A tyrosine on one helix of the target, a DUF6855 domain-containing protein from Gammaproteobacteria, marked the border between two kinds of surface. On one side lay a hydrophobic patch of leucine, valine and methionine, and on the other a polar rim bearing an arginine. All structures and binding effects described here were computed, not measured.

The target sequence was: MPIQTPTGTPFQYFINSEEAAIVIVTQNENRHDYQLSALVDLYQWLRNDCQGEWVYLGTKREQEEADPNTVEIWARSPNNPVNGFYGLTPGRRGQFATYIPSILEHMGVVEIEHNARNNRVRAIIR

The starting minibinder, 84 residues long, was: QKKLEIEEEVEVEVEVEEEDGKIKMKFKFKSKLKVKDSKGNEYEQEDTVEIELSHGDGLSKEDLEALKKFRESKKKFIEEIEKQ

Computed backbone of the complex, before any changes:
């Protein structure tokens, strides 16, 4: 079963062991790849730094400025664990907030709103 | 030249642990790979891999090798179908 973005668009992913990366493949066969560490790093940030509160996803392409206080800006921040973009392919390093939170949701460790736009995410704390 | 229809479903189970404020996630990935050839024959493979990610750490060498084997198993499955 394909995984769905917050707005319901199906995508698939696989792991590239040679680069320790998550590779996203959309229906149009566009590919994004992100450091695999994003899974644990984002969850810890949402759980510990955001204390399980709702955070806007704020999805943006690499070329666009990310909004403050969003998952997207965190994912490209010089202060995150990887000192910048989790995205690995120049020109396609954005849209982190669409795919990585959706994978975590599929894993059952975050909750995501499923509105037409302006969706938020929060860690599920147990 | 032949065209295969390839569909993969990945199920994941995750266990979250916390020690001294540091999150560790243990992942169990189970894939079901379905392949349909140009003649309409259908083939299925299931495979499982477990890995562990700790915040601030990379994957262990053992986990990287397990992921490699997991990926290679799927690739070999597809290649064997292509040879038929």
């Amino acid at each position: 079963m394909p995984i769905q973005t917050p707005t319901g668009t199906p995508f698939q992913y696989f792991i590239n062991s040679e680069e320790a990366a998550i590779v996203i493949v959309t229906q149009n066969e566009n590919r994004h790849d992100y450091q695999l560490s994003a899974l644990v790093d984002l969850y810890q940030w949402l759980r510990n730094d955001c204390q399980g509160e709702w955070v806007y996803l704020g999805t943006k392409r690499e070329q666009e400025e990310a909004d403050p206080n969003t998952v997207e800006i965190w994912a490209r921040s010089p202060n995150n664990p990887v000192n910048g973009f989790y995205g690995l392919t120049p020109g396609r390093r954005g849209q982190f907030a669409t795919y990585i939170p959706s994978i975590l949701e599929h894993m059952g460790v975050v909750e995501i709103e499923h509105n037409a736009r302006n969706n938020r995410v929060r860690a599920i704390i147990r | 030249q032949k065209k295969l229809e390839i569909e993969e479903e990945v199920e994941v189970e995750v266990e979250v642990e916390e020690e001294d404020g540091k999150i560790k996630m243990k992942f169990k990935f189970k894939s079901k790979l379905k392949v349909k050839d140009s003649k309409g024959n259908e083939y299925e493979q299931e495979d499982t891999v477990e890995i562990e990610l700790s915040h601030g750490d990379g994957l262990s060498k053992e986990d990287l090798e397990a992921l490699k084997k997991f990926r290679e198993s799927k690739k070999k499955f597809i290649e064997e179908i292509e040879k038929q």

The binder presented a three-stranded sheet to this site. Its first strand placed Val12 and Val14 against target Met107, Val16 against Tyr43, and Glu18 in a salt bridge with Arg47. Along the second strand, Ile23, Met25 and Phe27 covered the target helix from Leu39 to Arg47, while Phe29 reached Ile15. Binder Leu53 on the third strand, His55 and Leu59 in the following loop, and Leu67 in the helix extended the interface. This design served as the reference until a variant scored above it.

Substitution of binder Glu9 to Lys left predicted binding essentially unchanged. The glutamate, on the first strand, had rested against target Met1 and hydrogen-bonded to its backbone, whereas the lysine found no lasting partner. Chain termini are often mobile, which may be why this contact appeared to count for little. The substitution was not retained.

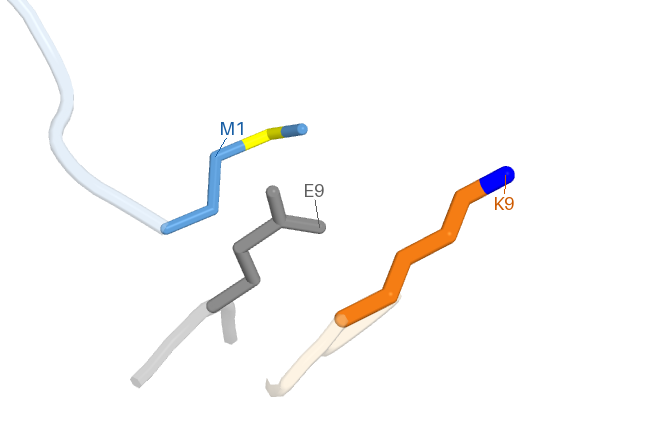
Binder Glu9 to Lys near target Met1, with the old side chain in gray, the new one in orange and the target in blue. Throughout, dashed lines are the polar contacts of just the one model drawn; the description keeps to bonds found in a majority of the models.

Changing binder Val16 to Lys was predicted to be severely damaging. Valine had packed against target Tyr43 from the first strand, and with lysine in its place the binder could not be docked reliably. A likely reason was the cost of burying a long, charged side chain where a compact hydrophobic one had sat, perhaps compounded by the nearby positive charge of target Arg47.

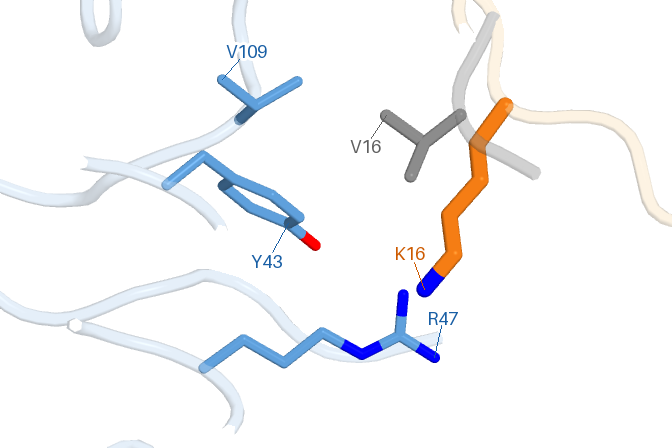
Binder Val16 to Lys, superimposed on the reference pose, with target Tyr43, Arg47 and Val109.

The variant carrying Met25 to Arg scored far below the reference. From the middle of the binder's second strand, methionine had lain among target Val40, Tyr43 and Val109. No dependable binding geometry emerged for the variant, presumably because this largely nonpolar hollow offered a guanidinium group nothing to replace the water it would shed.

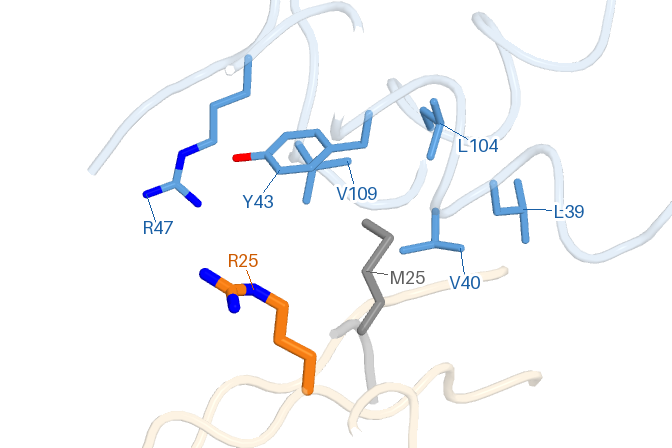
Binder Met25 to Arg, superimposed on the reference pose, with target Leu39, Val40, Tyr43, Arg47, Leu104 and Val109.

Two first-strand substitutions made together, Val14 to Ile and Glu18 to Thr, were predicted to weaken binding. Binder Val14 had contacted target Met107 and binder Glu18 had paired with Arg47, but the variant's placement was too uncertain to assign new contacts. Threonine cannot form a salt bridge, and isoleucine may have crowded Met107; the two effects could not be separated.

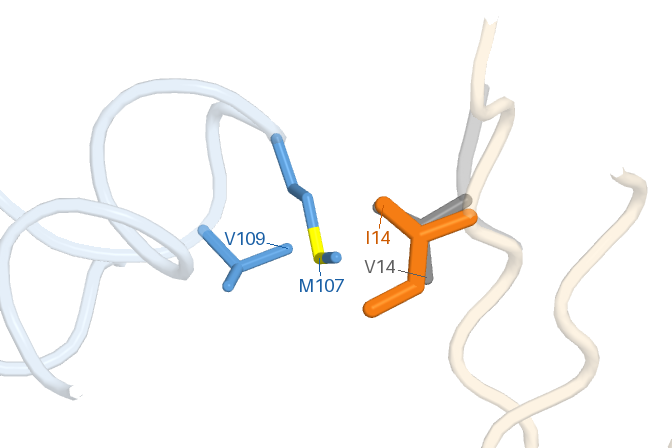
Binder Val14 to Ile beside target Met107 and Val109.

Glu9 to Pro, combined with Leu64 to Phe, came out level with the reference and was not adopted. Proline gave up the contact with target Met1, while in the binder's helix the phenylalanine settled against target Ser17, where leucine had only grazed Ser17 and Ala20. The backbone hydrogen bond from binder Gly21 to target Asn48 also disappeared. These peripheral changes were either minor or offset one another.

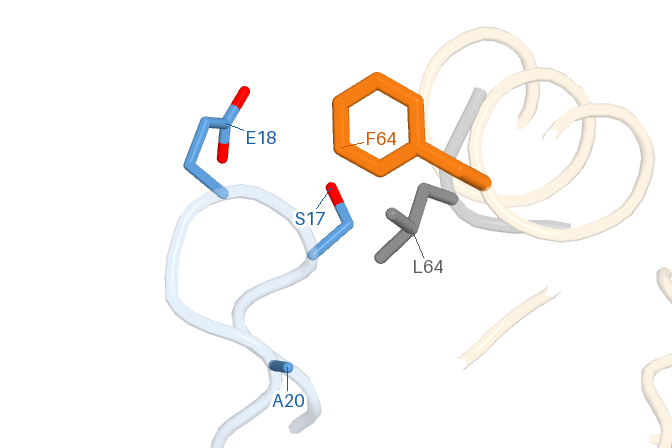
Binder Leu64 to Phe with target Ser17, Glu18 and Ala20.

With Met25 to Tyr and Phe27 to Leu, both on the binder's second strand, predicted binding was much weaker. The original pair had covered a continuous surface, Met25 meeting target Val40, Tyr43 and Val109, and Phe27 meeting Leu39 and Met107. The variant had no well-defined position on the target. A rigid, hydroxyl-bearing ring may have fitted poorly where flexible methionine had been, although the smaller residue at position 27 could have contributed.

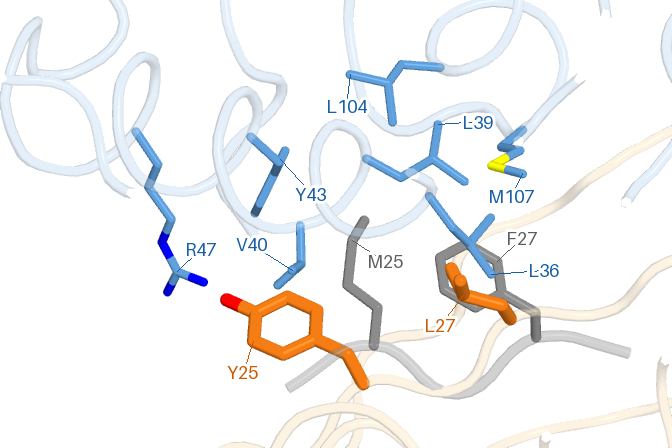
Binder Met25 to Tyr and Phe27 to Leu, superimposed on the reference pose, with target Leu36, Leu39, Val40, Tyr43, Arg47, Leu104 and Met107.

Shortening binder Ile23 to Val was predicted to be tolerated, without advantage. Valine no longer reached target Arg47, but it preserved the packing against Val40, Tyr43 and Gln44 and the backbone hydrogen bond to Gln44. Binder Val14 also picked up target Val109. Either β-branched residue thus seemed adequate at this second-strand position, and the reference kept isoleucine.

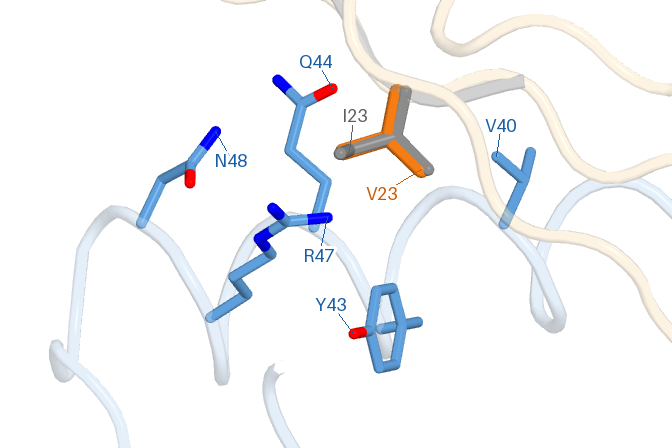
Binder Ile23 to Val among target Val40, Tyr43, Gln44, Arg47 and Asn48.

Pairing Met25 to Tyr with the loop substitution Gly56 to Glu put the variant behind in the prediction. The binder adopted a different pose, in which Tyr25 hydrogen-bonded to target Tyr13 and lay against Ile15, Leu39 and Met107. Binder residue 56, previously just within reach of target Asp41, now made backbone hydrogen bonds to Met107 and Arg126. Neither Tyr25 variant had reproduced the original arrangement, suggesting that the ring did not suit the methionine's site, though it was never tested alone.

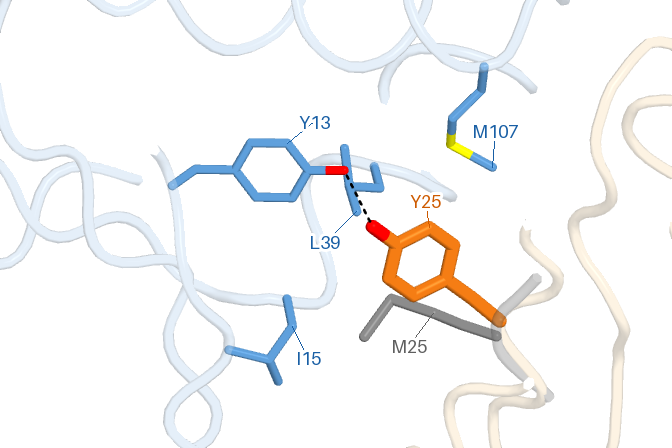
Binder Met25 to Tyr, with the reference binder superimposed on the variant's pose, beside target Tyr13, Ile15, Leu39 and Met107.

Leu53 to Ile, together with Arg71 to Glu, was predicted to strengthen binding, and this variant became the reference. On the binder's third strand, isoleucine contacted target Leu36 and Val40 just as leucine had, while binder Phe27 gained a contact with Val40. In the binder's helix, Arg71 had skimmed target Ile15, Asn16 and Glu18, and Glu71 lay as loosely by Ile15 and Ser17. Isoleucine's preference for strands may have firmed the packing around Val40, but neither substitution could be credited separately.

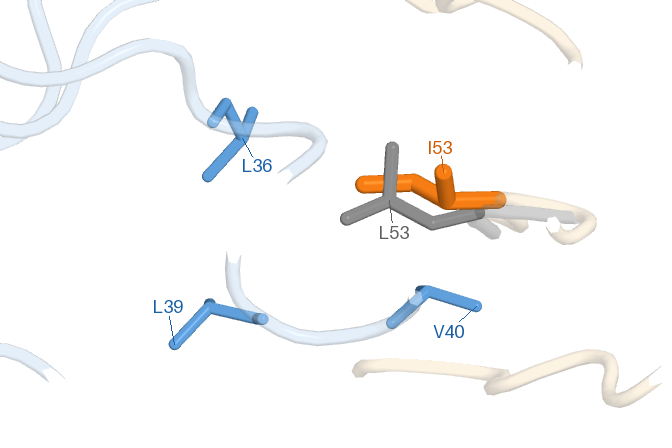
Binder Leu53 to Ile with target Leu36, Leu39 and Val40.

On this background, Met25 to Leu with Lys68 to His came out far behind in the prediction. Leucine still met target Val40 and Tyr43, and the histidine, in the binder's helix, only brushed target Ser17 and Glu18, much as lysine had brushed Ser17. Binder Phe27 lost target Val40 while Val14 gained Val109. Such modest shifts did not explain so large a drop. Branched leucine may have fitted less well than methionine, but an effect of His68 could not be excluded.

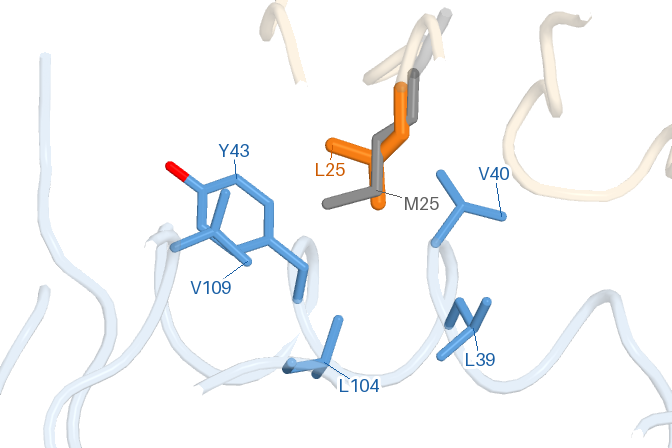
Binder Met25 to Leu among target Leu39, Val40, Tyr43, Leu104 and Val109.

Substitution of binder Glu42 to Ile made no appreciable difference to the prediction. Neither side chain engaged the target consistently from this part of the third strand, so exchanging a charge for a hydrophobic group probably had little to act on. The reference stayed as it was.

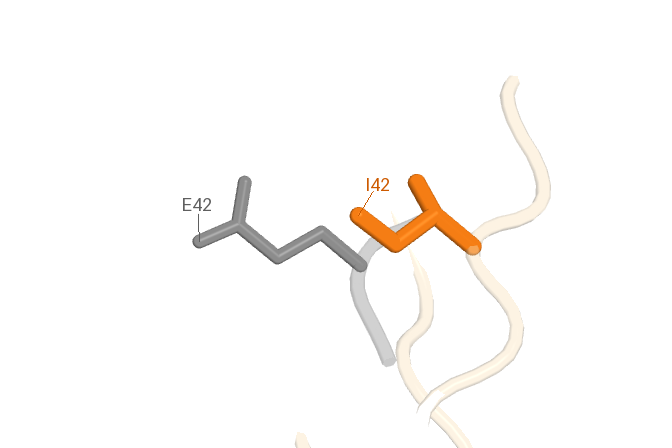
Binder Glu42 to Ile, with no target residue near enough to be drawn.

A variant combining Phe29 to Leu and Glu71 to Leu scored below the reference. The aromatic ring on the binder's second strand had packed against target Ile15, which the smaller leucine scarcely reached, while position 71 remained only loosely associated with target Ile15 and Ser17. Binder Phe27 lost target Val40, although Val14 gained Val109 and Leu64 gained Ser17. Poorer coverage of Ile15 was a plausible cause, but was not isolated.

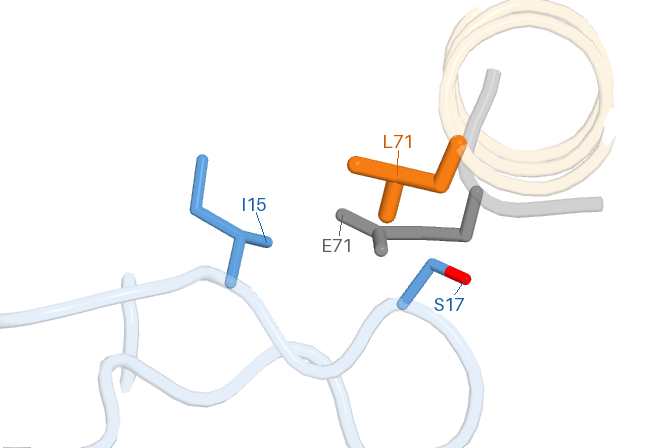
Binder Glu71 to Leu near target Ile15 and Ser17.

When binder Glu18 was changed to Ile, predicted binding was weaker. Isoleucine still lay against target Arg47, but could not pair with its charge. Binder Ile23 also lost its contact with Arg47, as did Leu67 with target Ser17. Nonpolar packing appeared to be a poor replacement for the salt bridge at this rim.

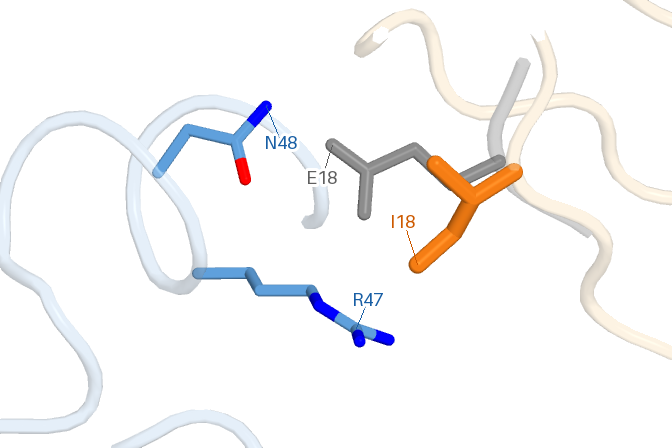
Binder Glu18 to Ile beside target Arg47 and Asn48.

Gly56 to Pro, in the loop after the binder's third strand, was predicted to be damaging. In the reference, the glycine backbone hydrogen-bonded to target Asp41; proline, which has no amide hydrogen to donate, made no persistent contact. Binder His55 also ceased to pack against Asp41, Phe27 left Val40, and the backbone hydrogen bond from Ile23 to target Gln44 was lost. The spread of these losses suggested that the constrained ring had altered the loop and the seating of the sheet.

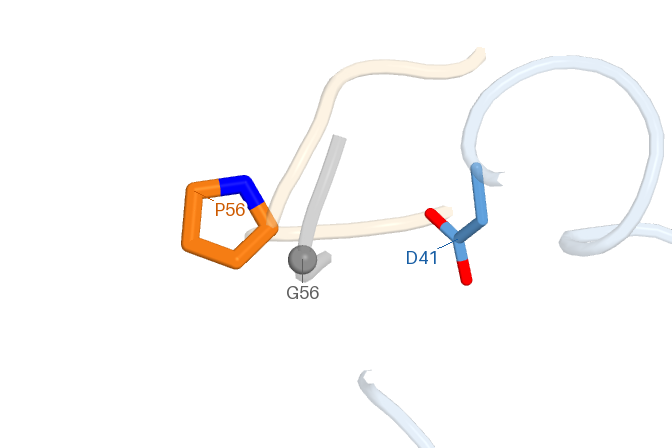
Binder Gly56 to Pro near target Asp41.

The charge reversal of binder Glu18 to Arg came out behind in the prediction. It replaced the salt bridge with a positive charge close to that of target Arg47, an arrangement expected to be repulsive. Taken with the isoleucine variant, and consistent with the threonine-containing pair, this pointed to a preference for an acidic side chain here.

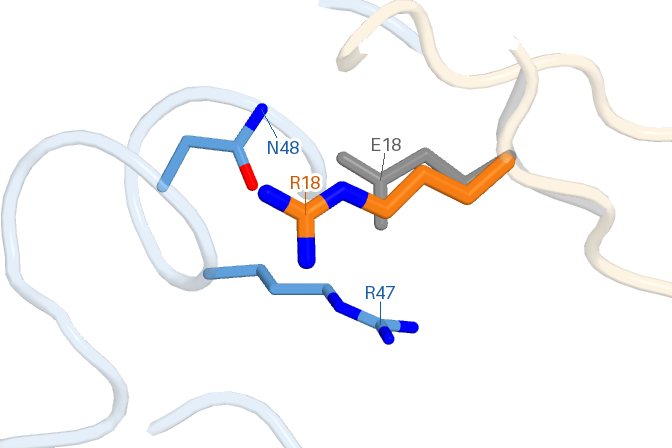
Binder Glu18 to Arg beside target Arg47 and Asn48.

Made alone, Phe27 to Leu was predicted to be tolerated, but brought no gain and was not kept. Leucine held on to target Met107 while relinquishing Leu39 and Val40, and binder Met25 took up the contact with Leu39, perhaps in compensation. Although the background differed, this implicated Tyr25 in the earlier pairing with Leu27. It also suggested that losing the contact between position 27 and Val40 was not in itself costly.

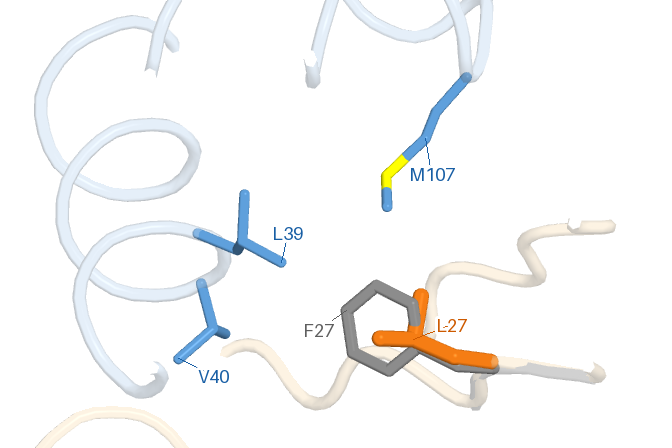
Binder Phe27 to Leu with target Leu39, Val40 and Met107.

Ile51 to Leu, on the binder's third strand, scored above the reference and replaced it. Both side chains made only glancing contact with target Leu36, so the local contacts did not explain the gain. Farther away, binder Glu8 came to rest on target Phe14 and Val10 on Tyr13 and Phe14, while His55 left Pro81. The altered branching may have adjusted the sheet enough to bring its first strand against these aromatic residues.

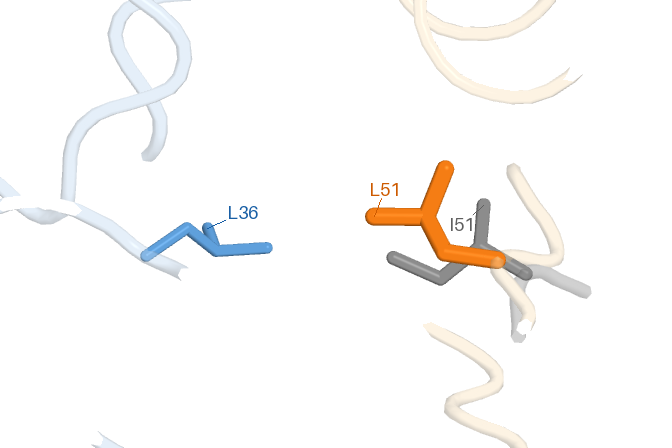
Binder Ile51 to Leu near target Leu36.

Phe27 to Tyr, made with Leu59 to Gln, was predicted to weaken binding greatly. Binder Tyr27 hydrogen-bonded to the backbone of target Leu36 and packed against Leu36 and Leu39, giving up Val40 and Met107. In the loop, Gln59 exchanged packing on target Ala20 and Leu36 for a hydrogen bond to the Ala20 backbone. Binder Met25 gained Leu39, but the first strand's contacts with target Tyr13 and Phe14 vanished. The new hydrogen bonds apparently did not repay the lost hydrophobic packing, though either substitution might have been responsible.

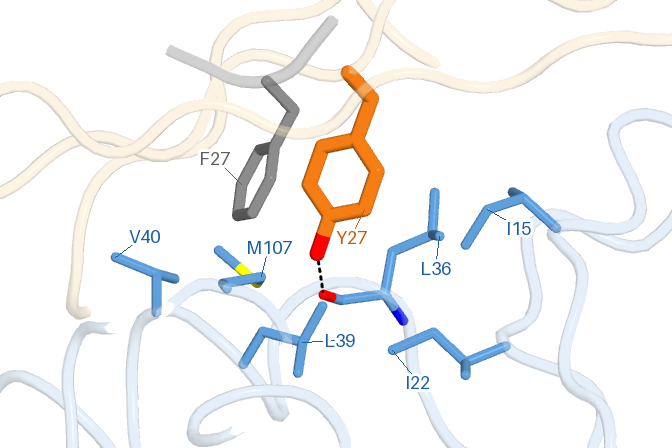
Binder Phe27 to Tyr among target Ile15, Ile22, Leu36, Leu39, Val40 and Met107.

The best design overall therefore carried Ile51 to Leu, Leu53 to Ile and Arg71 to Glu. It came out far ahead of the starting design in the prediction, and its interface was modelled with confidence.

Its sequence was: QKKLEIEEEVEVEVEVEEEDGKIKMKFKFKSKLKVKDSKGNEYEQEDTVELEISHGDGLSKEDLEALKKFEESKKKFIEEIEKQ

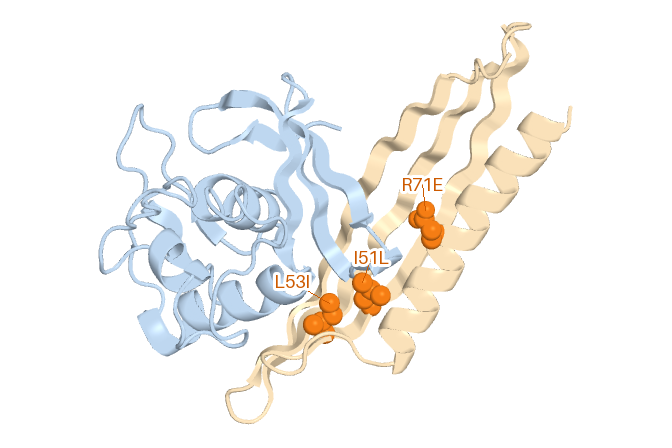
The whole final complex, with the target in pale blue, the binder in pale orange and the side chains that differ from the start as orange spheres.

The predictions favored a binder that laid a hydrophobic sheet face across target Leu39, Val40, Tyr43 and Met107. This meant a compact nonpolar residue at binder position 16, flexible methionine at 25, isoleucine or valine at 23, and phenylalanine or leucine at 27, with valines retained at 12 and 14. Leucine was preferred at 51, where it accompanied added coverage of target Tyr13 and Phe14, and Ile53 was favored jointly with Glu71. Support for keeping Phe29 and Leu59 came only from paired substitutions.

At the polar rim, the predictions favored glutamate at binder position 18, opposite target Arg47, and glycine at 56, with its backbone available to target Asp41. Binder positions 9 and 42 were indifferent to the changes tried. The features to avoid were positive charge at 16, 18 or 25, loss of the acid at 18, proline at 56 and, less certainly, tyrosine or leucine at 25 and polar groups introduced together at 27 and 59.